A nanobody against a LytR C-terminal domain-containing protein

The target, a LytR C-terminal domain-containing protein from Ignavibacteria, was represented by this sequence: MSYNLYSKLLPFNSGNKEIISTNSPTTKIQVEVLNGCGVSGIANRLTDFLREKSFDVVNMGNYRSFEIDNSIVIDRSGKLIYAQVIADSIGLNRSNIIQQINKEYLLDVTIILGNDYSQLVPLKKRS

The starting binder was a 121-residue nanobody: QVQLQESGGGLVQAGGSLRLSCAASGRTSSILIMGWFRQAPGKEREFVAAISWSGDRTNYADSVKGRFTISRDNAKNTVYLQMNSLKPEDTAVYYCAAIRKGYGAGRYDYWGQGTQVTVSS

In silico complex, binder last:
Amino acid sequence: MSYNLYSKLLPFNSGNKEIISTNSPTTKIQVEVLNGCGVSGIANRLTDFLREKSFDVVNMGNYRSFEIDNSIVIDRSGKLIYAQVIADSIGLNRSNIIQQINKEYLLDVTIILGNDYSQLVPLKKRS
Amino acid sequence: QVQLQESGGGLVQAGGSLRLSCAASGRTSSILIMGWFRQAPGKEREFVAAISWSGDRTNYADSVKGRFTISRDNAKNTVYLQMNSLKPEDTAVYYCAAIRKGYGAGRYDYWGQGTQVTVSS
Repeated sequence: MSYNLYSKLLPFNSGNKEIISTNSPTTKIQVEVLNGCGVSGIANRLTDFLREKSFDVVNMGNYRSFEIDNSIVIDRSGKLIYAQVIADSIGLNRSNIIQQINKEYLLDVTIILGNDYSQLVPLKKRS
Repeated sequence: QVQLQESGGGLVQAGGSLRLSCAASGRTSSILIMGWFRQAPGKEREFVAAISWSGDRTNYADSVKGRFTISRDNAKNTVYLQMNSLKPEDTAVYYCAAIRKGYGAGRYDYWGQGTQVTVSS
């Protein structure tokens, strides 16, 4: 399989105005959190963190596979900056961002938690 | 579970309008997103429009933007697709579909049986 792991920042479509500006009553990155490692409660823990950071978690659930080794951030809307903000916020390397635009999902970013979940900032043990 | 029933399909002349309805029944509280897809003969099924069950988020395929409007009637558990300025290229079987809560958004798991839309030139 030859996925291109280096995604280009897609230009904002002039017919699909992105509103992060003052023209929107509230501008929040809309996020989906999926458990891809099978650890009970892990998606809920990340969701709590994201909501405290004012991200809008619109769905939480299980990925189709629990065999994800490395956590993934997926740009769903073409607003790559949103995916970068999410990755930075959770301590995931930006090289783990992929772009898979899906207008039908009505969200900006999907997070799939992998077996490396404990390396993510909000899911580490506090020292 | 959730059952979906489309209605409102038919034959219409190019430039005309048609309104599709999708009635949801069963465990409708489990619905996260409702969508419309279409499939022309010999082609893959393609996305048309989607609306969140709360009604506050929508999106459209580029080919229908400005012509089609998706909306929801919370009281009737019904989603509508208003199709204006119809073109022969819009001819297809239109399917209503739903994503349930608690699974990834890439899982439209509930589907209606489809309603035919035919746009004559």

The site joined a strand surface, including target Q30, E32, N59 and N62, to a helical stretch at target K103 to Y105 and the loop residue L106. The binder's CDR3 backbone hydrogen-bonded to the strands, while its I33, A50 and R57 gathered around target L106. Numbering runs sequentially along each chain, without an antibody scheme. All structures and outcomes were computed, and none was confirmed by experiment. Each variant was made from the best design so far, called the template.

The first variant carried T58→S, N59→P, G102→N and Y108→N. Binder T58 had grazed target L106, while binder N59, G102 and Y108 had hydrogen-bonded to target K103, N59 and E104, respectively. It was predicted to associate far less readily than the template. No reliable pose emerged, possibly because proline could not replace the amide's hydrogen bond and the aromatic ring was gone.

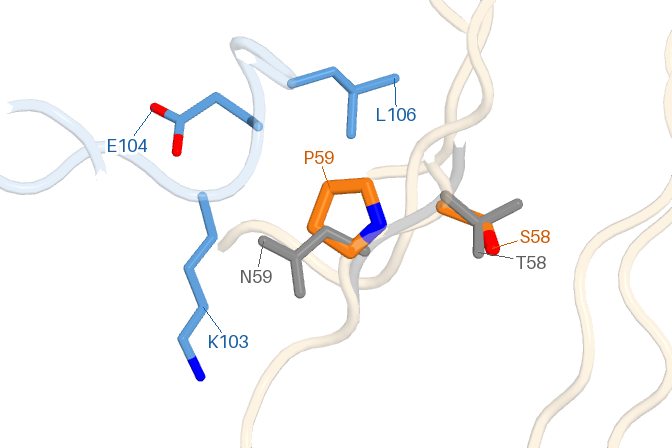
N59→P and T58→S overlaid on the template pose near target K103, E104 and L106, with old side chains gray, new ones orange and target residues blue. In every panel, a dashed line is a polar contact in that particular model; the discussion ignores those that don't recur across predictions.

The swaps W53→R, K101→L, G102→P and Y103→N came next. Binder W53 had no steady partner, K101 brushed target N59, and the other two bonded to it through their backbones. With these swaps, the binder was expected to bind far less tightly. It could not be placed with confidence. Proline, which restricts the backbone and lacks an amide hydrogen, may have disrupted pairing with the strand.

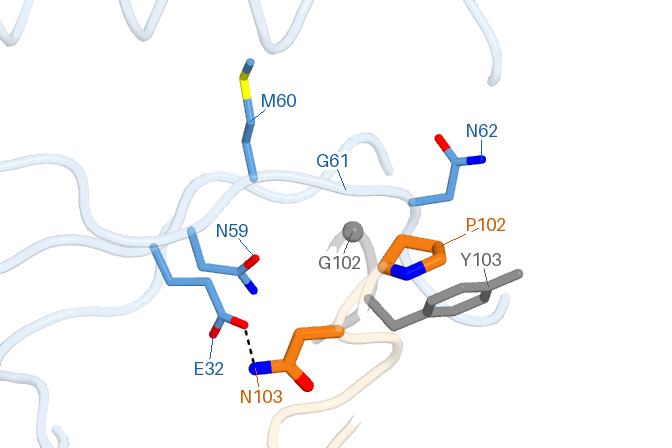
Y103→N and G102→P beside target E32 and N59 to N62.

Another variant combined L32→F, R57→Q, G102→V and G106→N. Binder L32 and G102 had met target N59, R57 had spanned target Q30, V58 and L106, and G106 had skimmed target Y105. As modeled, the combination appeared to impair binding. Binder F32 added target V58 and N106 reached target Y63, but Q57 made only a hydrogen bond to target Q30. Losing arginine's reach, along with some CDR3 backbone bonds, may have outweighed the gains.

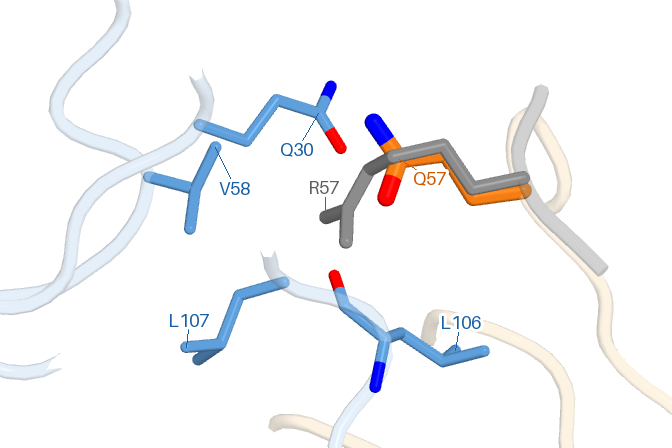
R57→Q beside target Q30, V58, L106 and L107.

R57→S, N59→D, G102→Q and G106→K replaced residues lying by target L106, K103, N59 and Y105, respectively. The predicted binding verdict was strongly unfavorable. No dependable complex was found, although serine was plausibly too short to cover the surface that arginine had.

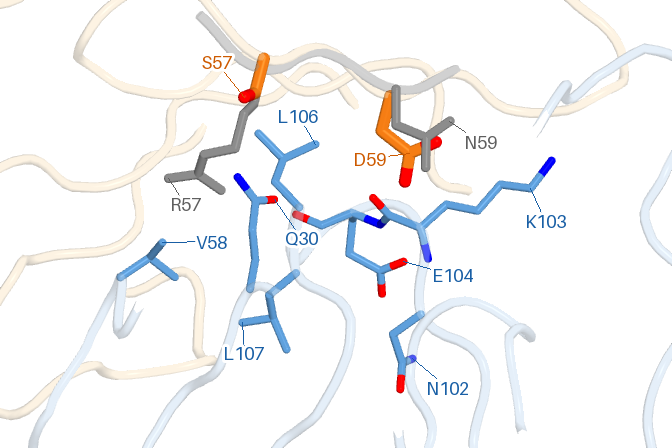
R57→S and N59→D overlaid on the template pose near target Q30, V58, K103 and L106.

R57→L and Y108→L changed side chains that had rested against target L106 and E104 and hydrogen-bonded to their backbones. This variant was predicted to associate much less readily. Its placement was uncertain. Leucine offers nonpolar surface but no side-chain hydrogen bond, which may have mattered at either position.

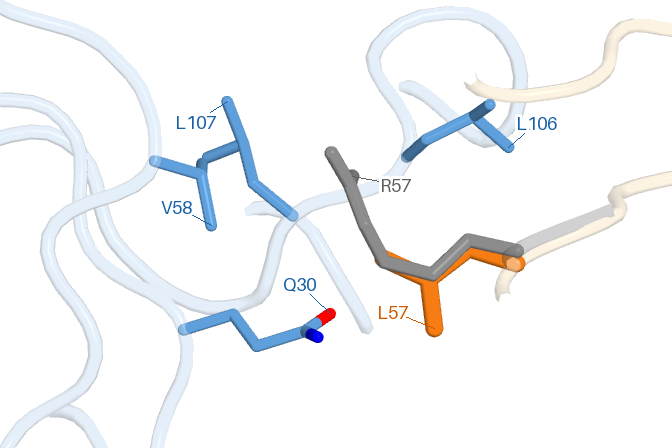
R57→L overlaid on the template pose near target Q30, V58 and L106.

N59→W and G104→N altered a partner of target K103 and a glycine lying lightly over the target strands. With this pair, the binder was expected to bind far less tightly. There was no trustworthy pose, and added bulk at either position may have crowded the interface.

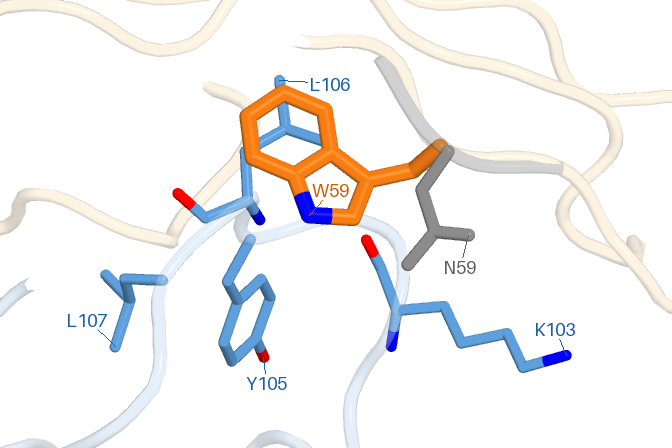
N59→W overlaid on the template pose near target K103, Y105 and L106.

I33→Q, G102→L, Y103→V and A105→S were made together. Binder I33 had lain against target Y105 and L106, the backbones of G102 and Y103 had bonded to target N59, and that of A105 to target E32. The modeled changes appeared to leave binding about the same, and were not kept. Binder Q33 preserved the packing and added bonds to the backbones of target E104 and L106, perhaps offsetting those lost at binder 103 and 105. Binder L102 still bonded to target N59, so glycine was apparently not essential there.

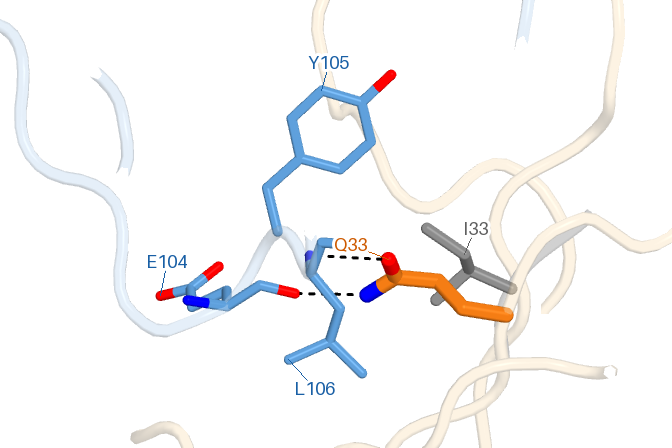
I33→Q beside target E104, Y105 and L106.

L32→D and A50→S replaced residues nestled against target N59 and L106. Here the computed verdict was strongly unfavorable. No convincing pose remained, perhaps because burying polar groups at these contacts would strip them of water without compensation.

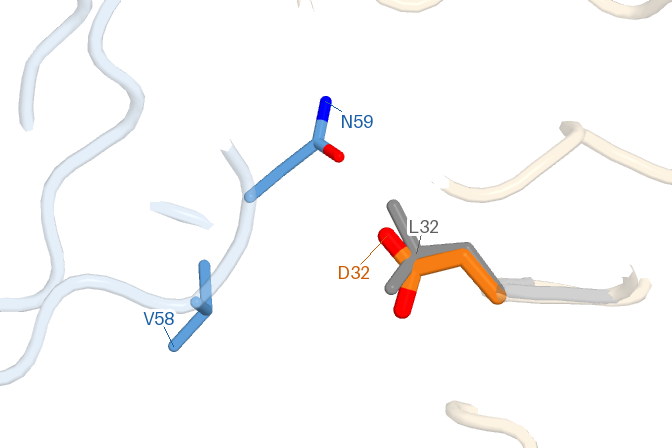
L32→D overlaid on the template pose near target V58 and N59.

S52→P and A105→V changed a serine that grazed target L106 and an alanine that leaned on target Y105. The variant was predicted to associate more readily, and became the template. Binder P52 settled against target L106, while V105 kept the backbone bond to target E32 and fitted among target E32, Y105 and L107. Binder I99 also met target Y105, although R57 lost its bond to target L106. Modest additions of nonpolar surface probably improved the fit, but neither swap was tested alone.

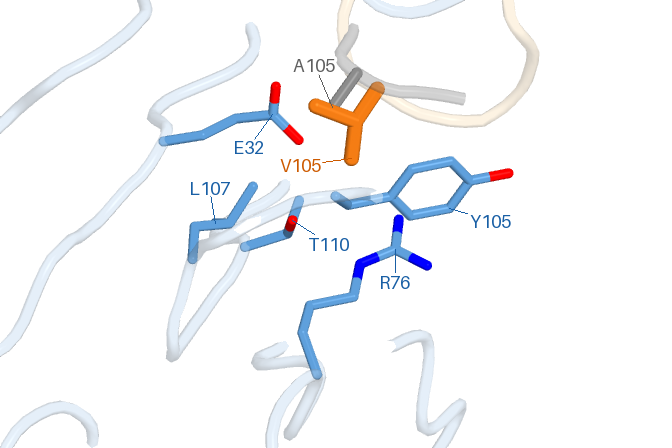
A105→V among target E32, R76, Y105 and L107.

Y103→K, G104→Q, G106→E and Y108→F all fell in CDR3. In the new template, binder Y103 and G104 only skimmed the strands, the G106 backbone bonded to target Y105, and Y108 bonded to target E104. With these swaps, the binder was expected to bind more tightly, and all four were carried forward. Binder Q104 lay against target L34 and Y63 and hydrogen-bonded to target R64, with which binder E106 formed a salt bridge. The backbone of binder K103 bonded to target N59, and binder F108 rested on target E104 and Y105. Pairing the target's arginine with an amide and a carboxylate is a plausible source of the gain, though the credit belongs to the set.

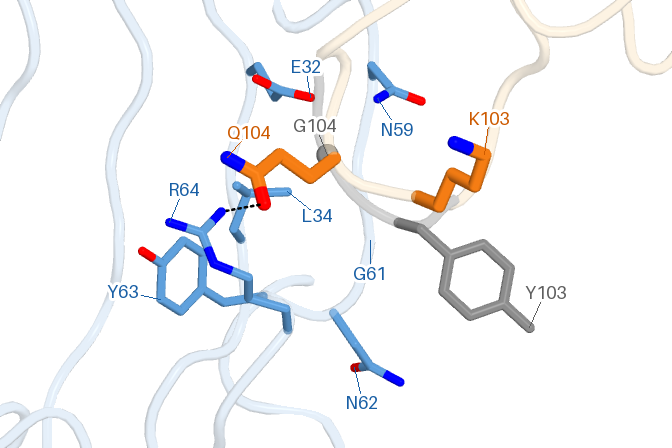
G104→Q and Y103→K beside target L34, N59, Y63 and R64.

N59→R, K101→P, R107→K and F108→M followed. Binder N59 and K101 had made only glancing contacts, whereas the R107 backbone and F108 ring had engaged target Y105. In the model, the swaps appeared to impair binding severely. No pose was reliable. Arginine near target K103, a stiffened CDR3 or the missing ring could each have contributed.

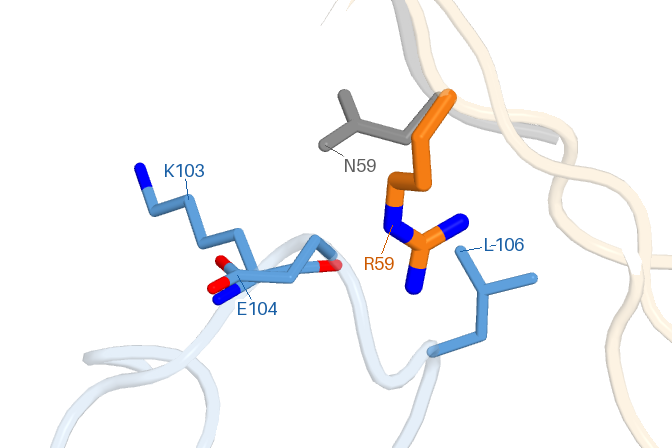
N59→R overlaid on the template pose near target K103, E104 and L106.

T58→M and I99→L changed one residue that brushed target L106 and another that pressed on target Y105. For this pair, the predicted verdict was strongly unfavorable. Both contacts survived, and the binder gained others with target K103 and E104, so the contacts did not explain the result.

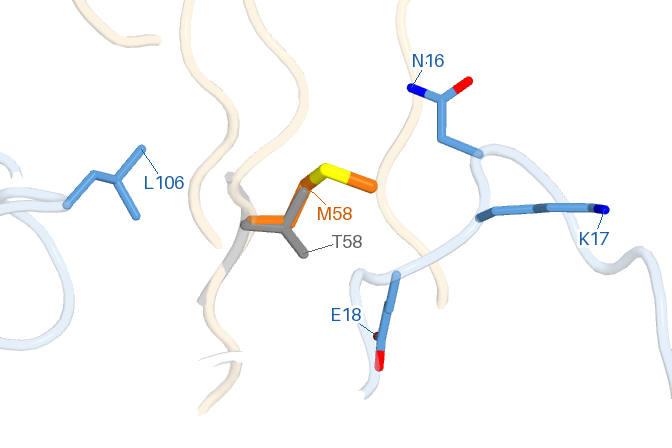
T58→M near target N16, K17, E18 and L106, with the template overlaid on the variant's pose.

D56→E and T58→W affected a CDR2 residue with no steady partner and the threonine by target L106. The variant was predicted to associate far less readily. Binder E56 remained free, W58 hardly reached target L106, and D62 gained a salt bridge to target K103. Again the contacts offered no explanation.

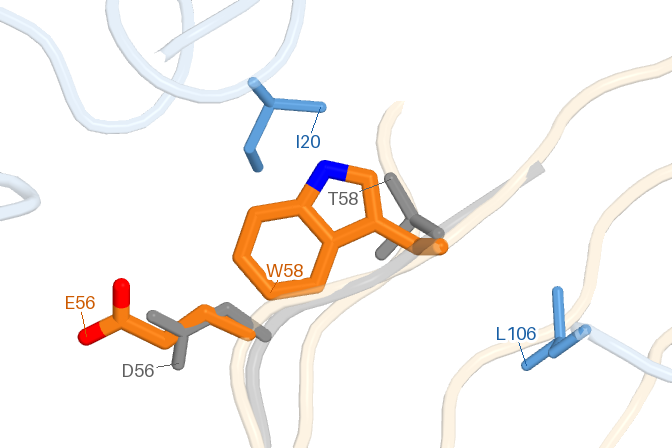
T58→W and D56→E near target I20 and L106, with the template overlaid on the variant's pose.

P52→I, I99→R, R107→D and F108→H replaced the proline, by now only lightly touching target L106, and three partners of target Y105. With them, the binder was expected to bind much less tightly. Binder R99 and D107 formed salt bridges to target E32 and R64, but H108 had no steady contact, Q104 left target L34, and R57 lost a salt bridge to target D108. The new charge pairs apparently could not repay the lost fit.

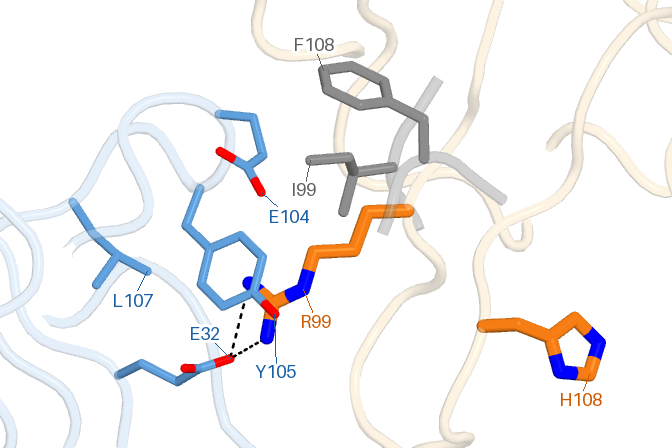
I99→R and F108→H beside target E32, E104, Y105 and L107.

D56→G, Q104→G, E106→G and R107→E changed the free aspartate, both partners of target R64, and a residue whose backbone bonded to target Y105. As modeled, they appeared to impair binding greatly. The bonds to target R64 and packing against target L34 and Y63 vanished, and binder E107 merely grazed target Y105. This supported, without isolating, a role for binder Q104 and E106.

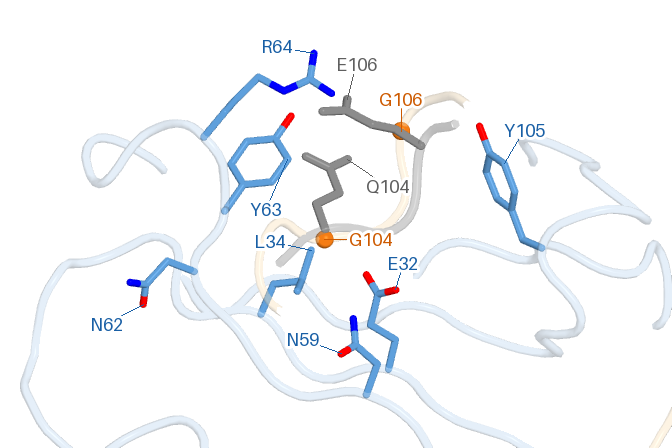
Q104→G and E106→G beside target L34, Y63, R64 and Y105.

L32→Y and G102→H altered a leucine lying across target V58 and N59 and a glycine bonded to the latter. The computed binding verdict was strongly unfavorable. Binder H102 kept the backbone bond, while Y32 retained only target V58. The rings may have fitted poorly, but so small a change in contacts hardly explained so large a decline.

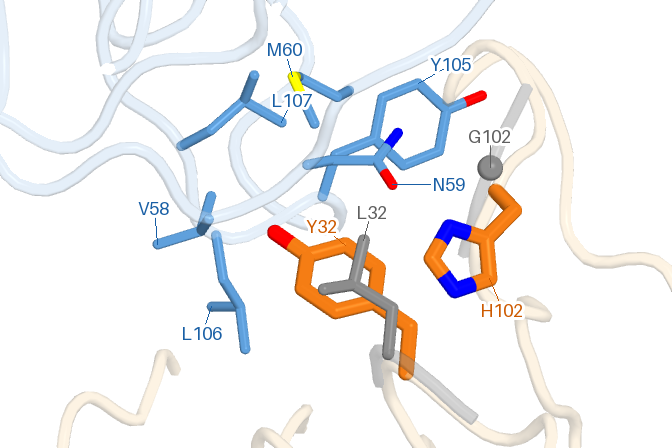
L32→Y and G102→H beside target V58, N59 and M60.

A50→V, P52→E, N59→I and R107→S replaced three CDR2 residues around target L106 and a backbone partner of target Y105. This variant was predicted to associate far less readily. It had no credible placement, possibly because extra bulk and a carboxylate suited the target's leucine poorly.

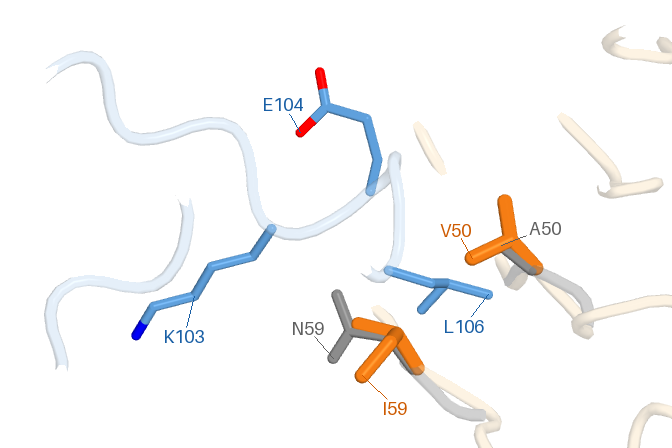
N59→I and A50→V overlaid on the template pose near target K103, E104 and L106.

L32→I and K101→Y changed the leucine on target V58 and N59 and a lysine that brushed the latter. With both swaps, the binder was expected to bind far less tightly. Its pose was unresolved. Branching nearer the backbone at binder 32, or a ring at 101, may have disturbed the approach to the strand.

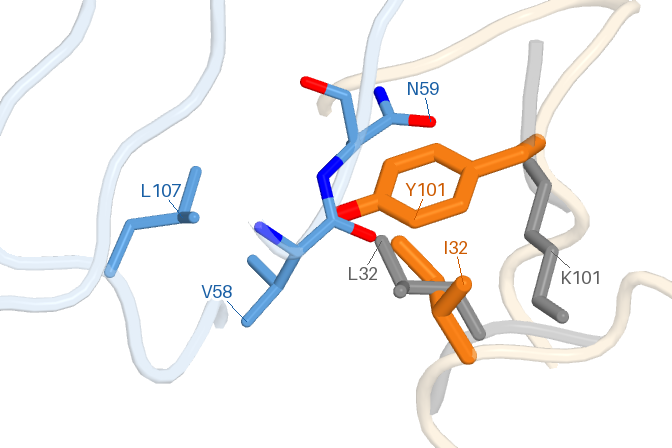
L32→I and K101→Y overlaid on the template pose near target V58, N59 and L107.

The best design therefore carried S52→P, Y103→K, G104→Q, A105→V, G106→E and Y108→F. It had a confidently modeled interface and was predicted to bind far better than the start.

Its sequence was: QVQLQESGGGLVQAGGSLRLSCAASGRTSSILIMGWFRQAPGKEREFVAAIPWSGDRTNYADSVKGRFTISRDNAKNTVYLQMNSLKPEDTAVYYCAAIRKGKQVERFDYWGQGTQVTVSS

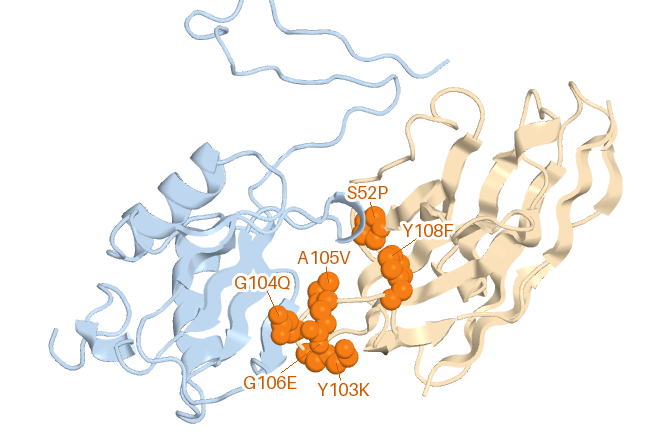
The final complex, with the target pale blue, the binder pale orange and side chains that differ from the start as orange spheres.

The predictions favored close, largely nonpolar packing around target Y105, L106 and L107, supplied by binder I33, A50, I99 and V105, with P52 nearby. Glutamine also appeared workable at binder 33. Binder 108 seemed to need a six-membered aromatic ring, but not a hydroxyl. Toward target R64, the preferred design offered a long amide at binder 104 and a carboxylate at 106. It also retained leucine at binder 32 against target V58 and N59, arginine at 57 reaching target Q30, L106 and D108, and a CDR3 backbone able to hydrogen-bond to target E32, N59 and Y105.

The predictions argued against proline at binder 101 or 102, shorter side chains at 57, bulky ones at 58, and replacement of binder L32, N59 or R107. Because every swap came with others, these cautions rest on combinations. New contacts, even salt bridges, did not by themselves signal better predicted binding.